# A helical minibinder against a Mop domain protein

The target is a Mop domain-containing protein from Bacteroidota, and the sequence used may represent just one of its domains. The site considered here is a surface of strands bordered by loops and short helices.

Target sequence: MNILKGNITSIQGSESLSLVKIAVGSNTFTAIIIDTPESETYFKIGNTVNVYFKETEVIIAKNEPLNISIQNKILCNIESIKRGEILSELHLSFGEFTIKSLITTNAVKTLNLKNGDAVLALIKTNEVSLSPND

Starting 82-residue minibinder: GPEEIDKRRANKLKKEFEKRGKRLLKKLLKSKEYTLEEKKAIIEIFFGQAEIILEAFFKYPEKAVAELKKLAEKYLKELEKQ

The two are predicted to dock like this:
Amino acid sequence: MNILKGNITSIQGSESLSLVKIAVGSNTFTAIIIDTPESETYFKIGNTVNVYFKETEVIIAKNEPLNISIQNKILCNIESIKRGEILSELHLSFGEFTIKSLITTNAVKTLNLKNGDAVLALIKTNEVSLSPND
Amino acid sequence: GPEEIDKRRANKLKKEFEKRGKRLLKKLLKSKEYTLEEKKAIIEIFFGQAEIILEAFFKYPEKAVAELKKLAEKYLKELEKQ
């Protein structure tokens, strides 16, 4: 599980859906949030929240222009690759933050991914969860 | 011990998600704003996000996660009966 600390910068809502933007260092994450209770005080602009997403939901792309619907596009550097036979765990950094991506070893080979490479980490808005920062 | 406390706390948070999920289903069953496929997607996203939070907070979330998965399936079937 990736867990990041950030601050809510915008909330754009309708009846059952909210589109929330969260500042994490110099990056902005976007999450779709379903039917959050009005009494939840952590769901306010300026508040600190935890941002959650699974390593298996982090897609890796080469650092090139990308015309794609995925809203979370985070420029990262590959810090290390823990290479297994079938699965590889990528440790990625942006600013002071670290996240993980779990992809196939074949994908690492096909993309020719190496330590130090700049890559895009892609995460869909519905795969990002928010909670109060405890 | 600590494992039983962790499981009990996971179950408590799961119950809060069940309460919110039931309220959400009630709204969706009455809603004319969303298509059936949109209502199903909303249920899937809500329960999927709840499961992510349980897995992040607790060392032994498996029972709570499994129960939410079953409830999501039940609610999807209820929506199809409209």

All structures and changes in binding described here are computed by a model, with no laboratory measurement behind them. Each mutant is compared with the parent sequence, the best design up to that point.

## Ile42Leu and Gln49Glu

Both substitutions lie in the binder's second helix. The model cannot place the starting design reliably, so neither old residue has known partners. The mutant ranks worse, and its placement is just as uncertain.

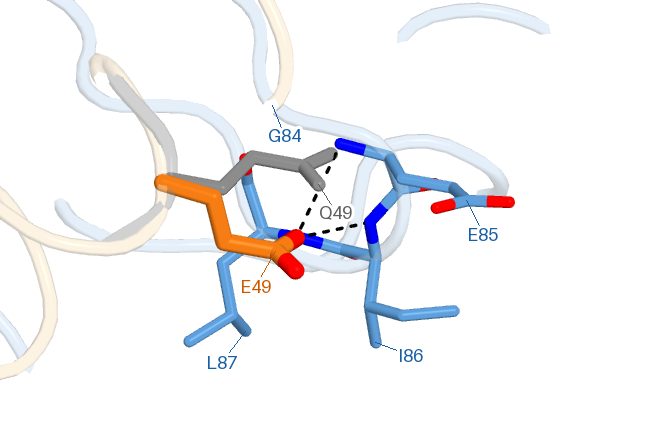
Gln49Glu near target Gly84 to Leu87, with the old binder overlaid on the new pose, the old side chain gray, the new one orange and target residues blue. Only one of the repeated predictions is pictured each time, with dashes for its possible hydrogen bonds; the description keeps to bonds found in a majority of the models.

## Arg23Lys and Ile42Tyr

Binder Arg23, in the first helix, keeps its charge as lysine, while Ile42 becomes aromatic. The modelled interface deteriorates. With no dependable pose before or after, contacts offer no explanation.

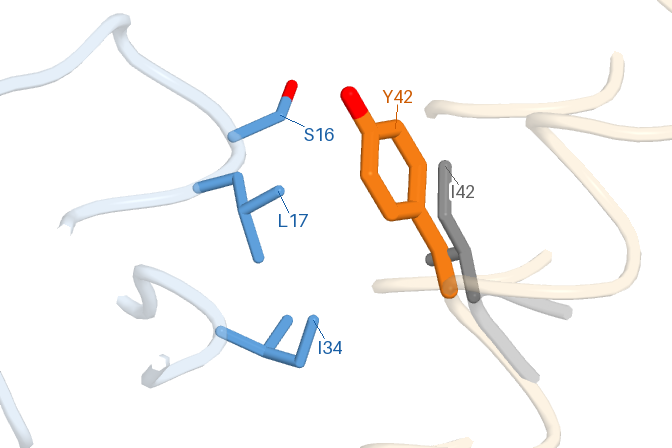
Ile42Tyr beside target Ser16, Leu17 and Ile34.

## Arg20Ile and Gln49Val

Binder Arg20, in the first helix, and Gln49 both trade polar side chains for branched hydrocarbons. This mutant is a poorer predicted binder, again without a settled position on the target.

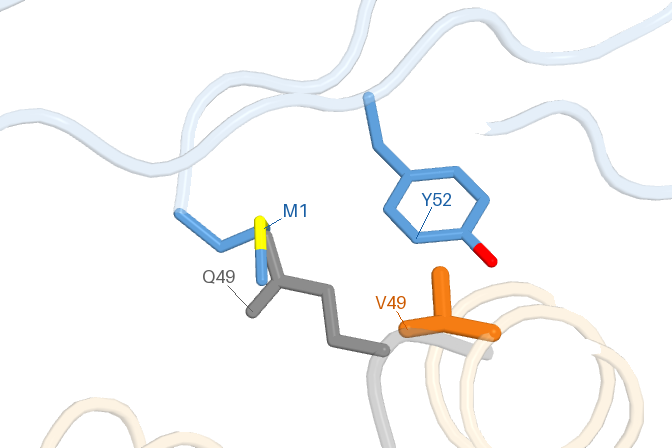
Gln49Val near target Met1 and Tyr52, with the old binder overlaid on the new pose.

## Arg20Lys and Gln49His

At the same binder positions, lysine preserves the positive charge and histidine replaces an amide with a ring. The pair ranks lower, and the binding mode stays unresolved.

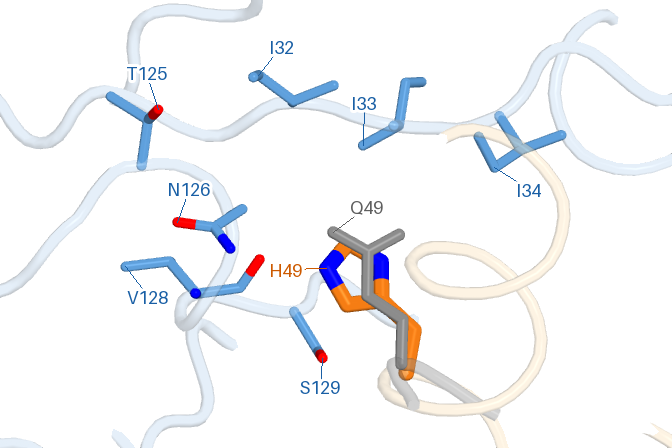
Gln49His among target Ile32 to Ile34, Asn126, Val128 and Ser129.

## Arg23Met and Ile42Ser

Binder position 23 loses its charge, and position 42 becomes small and polar. By the model, the mutant is less likely to bind. No trustworthy contacts emerge to show why.

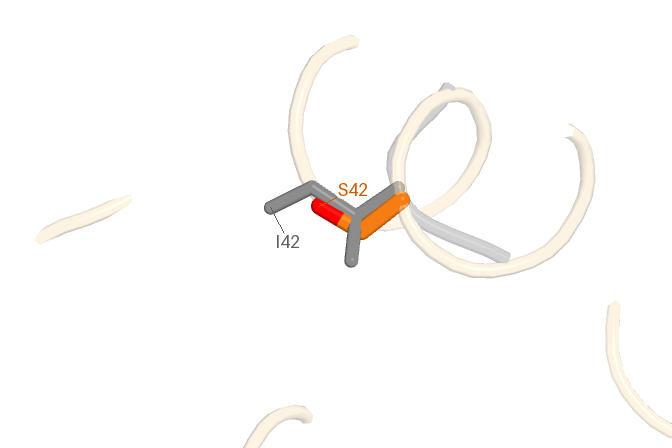
Ile42Ser, with the old binder overlaid on the new pose and no target residue close enough to draw.

## Arg20Glu

This single substitution reverses the charge at binder position 20. It ranks worse. Positive charge may be useful here, although the uncertain pose identifies no partner for it.

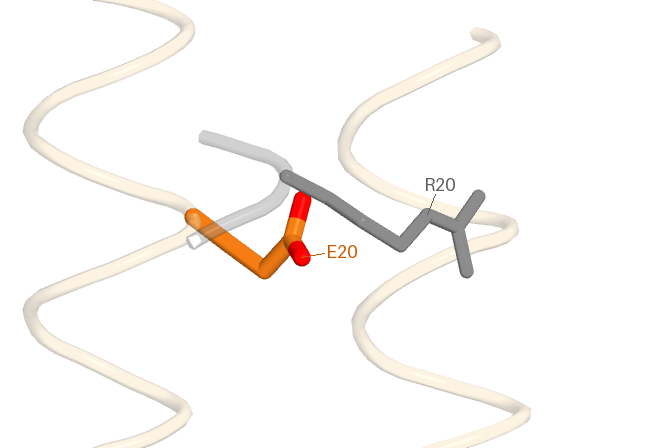
Arg20Glu, with the old binder overlaid on the new pose and no target residue within drawing range.

## Arg20Lys

Lysine now replaces binder Arg20 on its own. The ranking is essentially unchanged and the pose still uncertain, which suggests that Gln49His was the costly half of the earlier pair. The starting design remains the parent sequence.

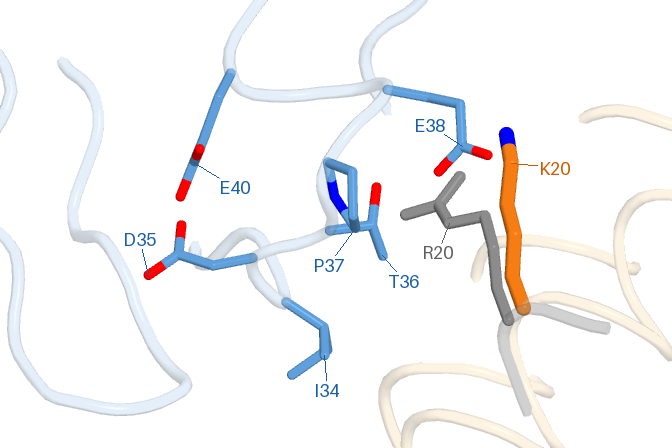
Arg20Lys beside target Ile34 to Glu38 and Glu40.

## Gly48Arg

Binder Gly48, in the second helix, has no side chain to offer the target. With arginine there, the mutant ranks better and becomes the parent sequence.

The model now settles on a pose, in which Arg48 forms salt bridges with target Glu57 and Glu127, despite the like charge of target Lys54 nearby. Reaching this acidic patch probably anchors the helix, and replacing glycine may also stabilize the helix itself.

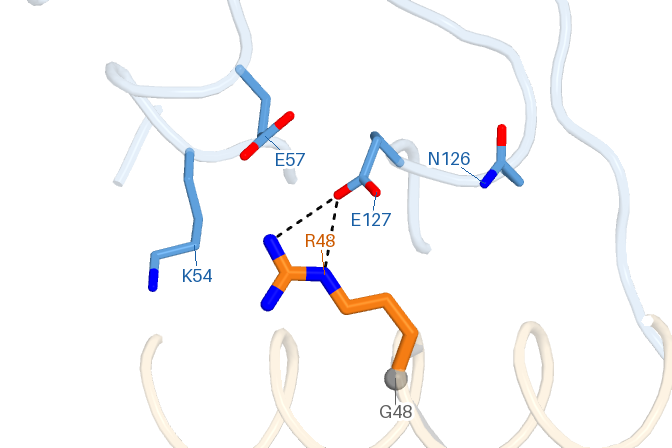
Gly48Arg with target Lys54, Glu57, Asn126 and Glu127.

## Ile53Gln

Binder Ile53, in the second helix, rests against target Tyr52 and Ser129. Glutamine leaves the ranking about level and is not kept. It hydrogen-bonds to target Ser129 and the backbone of Leu130, so polar bonds apparently compensate for the lost packing.

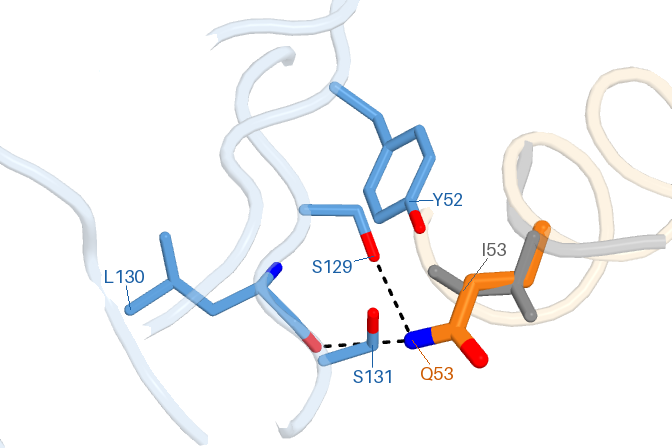
Ile53Gln with target Tyr52 and Ser129 to Ser131.

## Glu33Lys and Ile53Arg

Binder Glu33, in the loop between the first two helices, only grazes target Ser14, while Ile53 lies against Tyr52 and Ser129. Making both basic has little effect on the ranking, and the parent sequence stands.

Lys33 hydrogen-bonds to target Ser14 and leans on Glu15, Arg53 lies against target Ser131, and binder Tyr34 gains a hydrogen bond to the backbone of target Ser16. Additional contacts need not mean a better prediction.

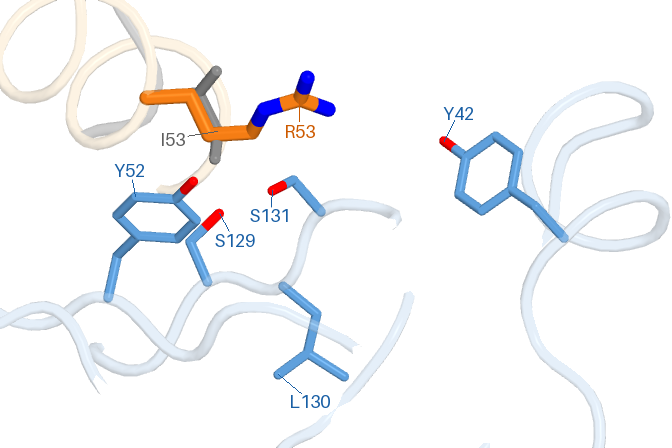
Ile53Arg with target Tyr42, Tyr52 and Ser129 to Ser131.

## Lys27Ser and Gln49Phe

Binder Lys27, in the first helix, makes a salt bridge with target Glu15 and a hydrogen bond to Ser16. Binder Gln49 hydrogen-bonds to the backbone of target Ile32 and Val128, and also has a backbone hydrogen bond with Ser129. The double mutant ranks far lower, and the model can no longer place it reliably.

Serine is probably too short to replace lysine, and a phenyl ring cannot reproduce an amide's hydrogen bonds. Either loss could be responsible.

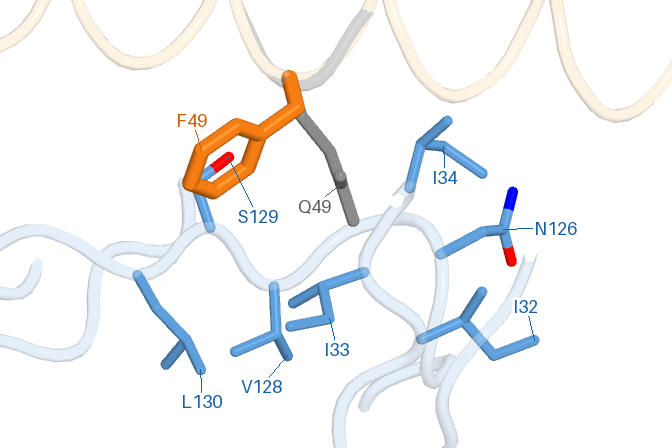
Gln49Phe near target Ile32 to Ile34 and Val128 to Leu130, with the mutant overlaid on the parent's pose.

## Glu33Lys

Binder Glu33, with its marginal contact to target Ser14, is now changed alone. The mutant ranks about the same and is set aside. Lysine gains a hydrogen bond to target Ser14 and a salt bridge with Glu15, but such bonds may be worth little at the edge of an interface, where water competes.

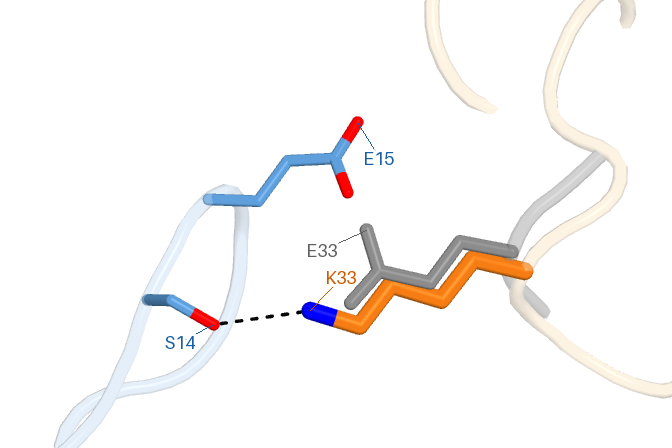
Glu33Lys with target Ser14 and Glu15.

## Arg48Gln

Binder Arg48 pairs with target Glu57 and Glu127, close to Lys54. Substituting glutamine gives a poorer predicted binder, so arginine stays. The shorter side chain merely brushes target Asn126 and Glu127 and loses Glu57, suggesting that this position needs the reach to engage the acidic patch.

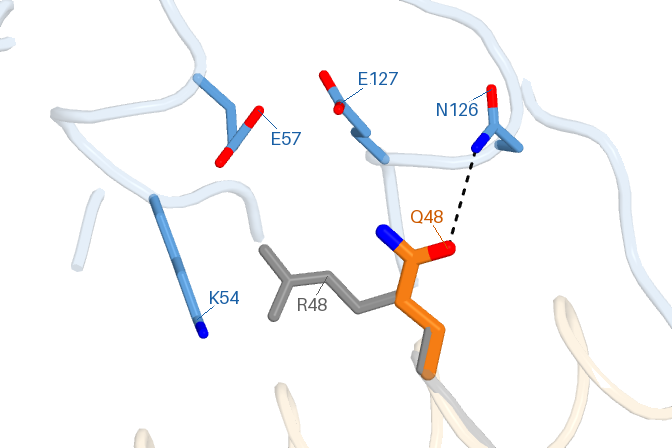
Arg48Gln with target Lys54, Glu57, Asn126 and Glu127.

## Phe57Glu

Binder Phe57, in the second helix, lies against target Tyr52. With glutamate, the modelled interface improves greatly, and this mutant becomes the parent sequence.

The new side chain still contacts target Tyr52 but also hydrogen-bonds to it and to Ser131. The likely advantage is that a carboxylate accepts bonds from both hydroxyls, which phenylalanine leaves without a binder partner.

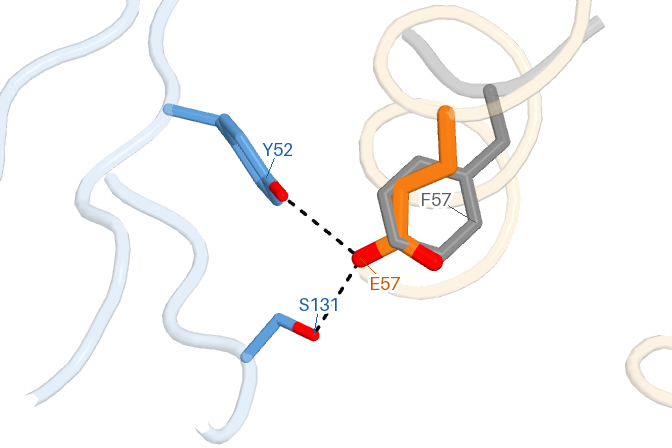
Phe57Glu with target Tyr52 and Ser131.

## Glu38Gln and Ile53Arg

Binder Glu38, in the second helix, has no persistent target contact, while Ile53 sits against target Tyr52 and Ser129. The mutant ranks higher, and both substitutions pass into the parent sequence.

Gln38 likewise finds no steady partner, and Arg53 lies along target Tyr52 and Ser131. In the first helix, binder Glu16 gains a hydrogen bond to target Tyr42, while Arg20 hydrogen-bonds to target Thr36 and rests on target Glu38. A more positive binder may suit this acidic surface, but neither substitution can be credited alone, and Ile53Arg brought no gain in its earlier pairing.

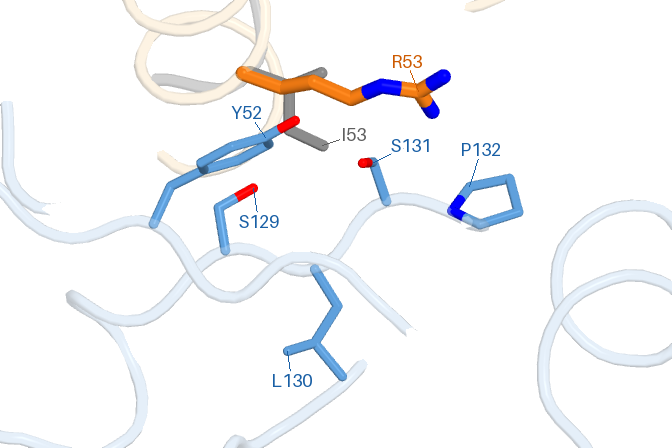
Ile53Arg with target Tyr52 and Ser129 to Pro132.

## Arg48Tyr

Binder Arg48 still bridges target Glu57 and Glu127 beside Lys54. Tyrosine ranks about equally, and arginine is retained. The ring lies against target Lys54 and Glu127, and the side chain hydrogen-bonds to Glu57. Charge thus seems dispensable, since arginine and tyrosine both reach Glu57 with a donor group, whereas glycine and glutamine do not.

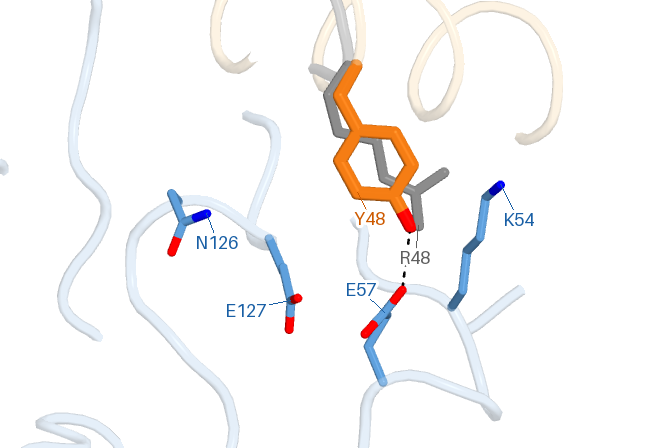
Arg48Tyr with target Lys54, Glu57, Asn126 and Glu127.

## What the target asks of a binder

The best design carries Glu38Gln, Gly48Arg, Ile53Arg and Phe57Glu. It ranks far better than the start, and its predicted interface is confident.

Final sequence: GPEEIDKRRANKLKKEFEKRGKRLLKKLLKSKEYTLEQKKAIIEIFFRQAEIRLEAEFKYPEKAVAELKKLAEKYLKELEKQ

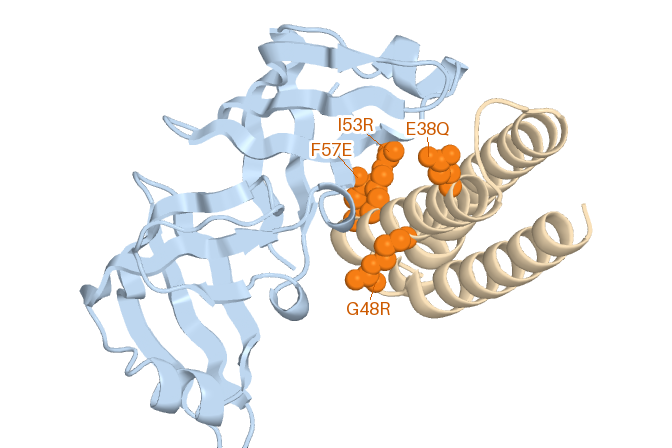
The final complex, with the target pale blue, the binder pale orange and the side chains that differ from the start as orange spheres.

The predictions favor a second helix with a long hydrogen-bond donor, arginine or tyrosine, at position 48 and glutamate at 57, facing the hydroxyls of target Tyr52 and Ser131. Between them, binder Gln49 bonds to the target backbone, while position 53 tolerates isoleucine, glutamine or arginine.

In the model, binder Leu24, Ile42, Ile45 and Phe46 form a nonpolar cluster around target Ile34, and Ile52 and Ala56 cover target Met1 and Tyr52. Polar bonds flank this packing: binder Arg20 and Arg23 pair with target Glu38, Lys27 engages the target's Glu15–Ser16 loop, and Glu55 pairs with target Lys54. Most of these roles rest on the predicted structure rather than on single substitutions.

The predictions disfavor glycine or glutamine at binder position 48, phenylalanine at 57 and, in the starting design, glutamate at 20. Every mutant that replaces Gln49, Ile42, Arg23 or Lys27 also ranks lower, though always with a second substitution present, so these residues are best kept unless tested singly.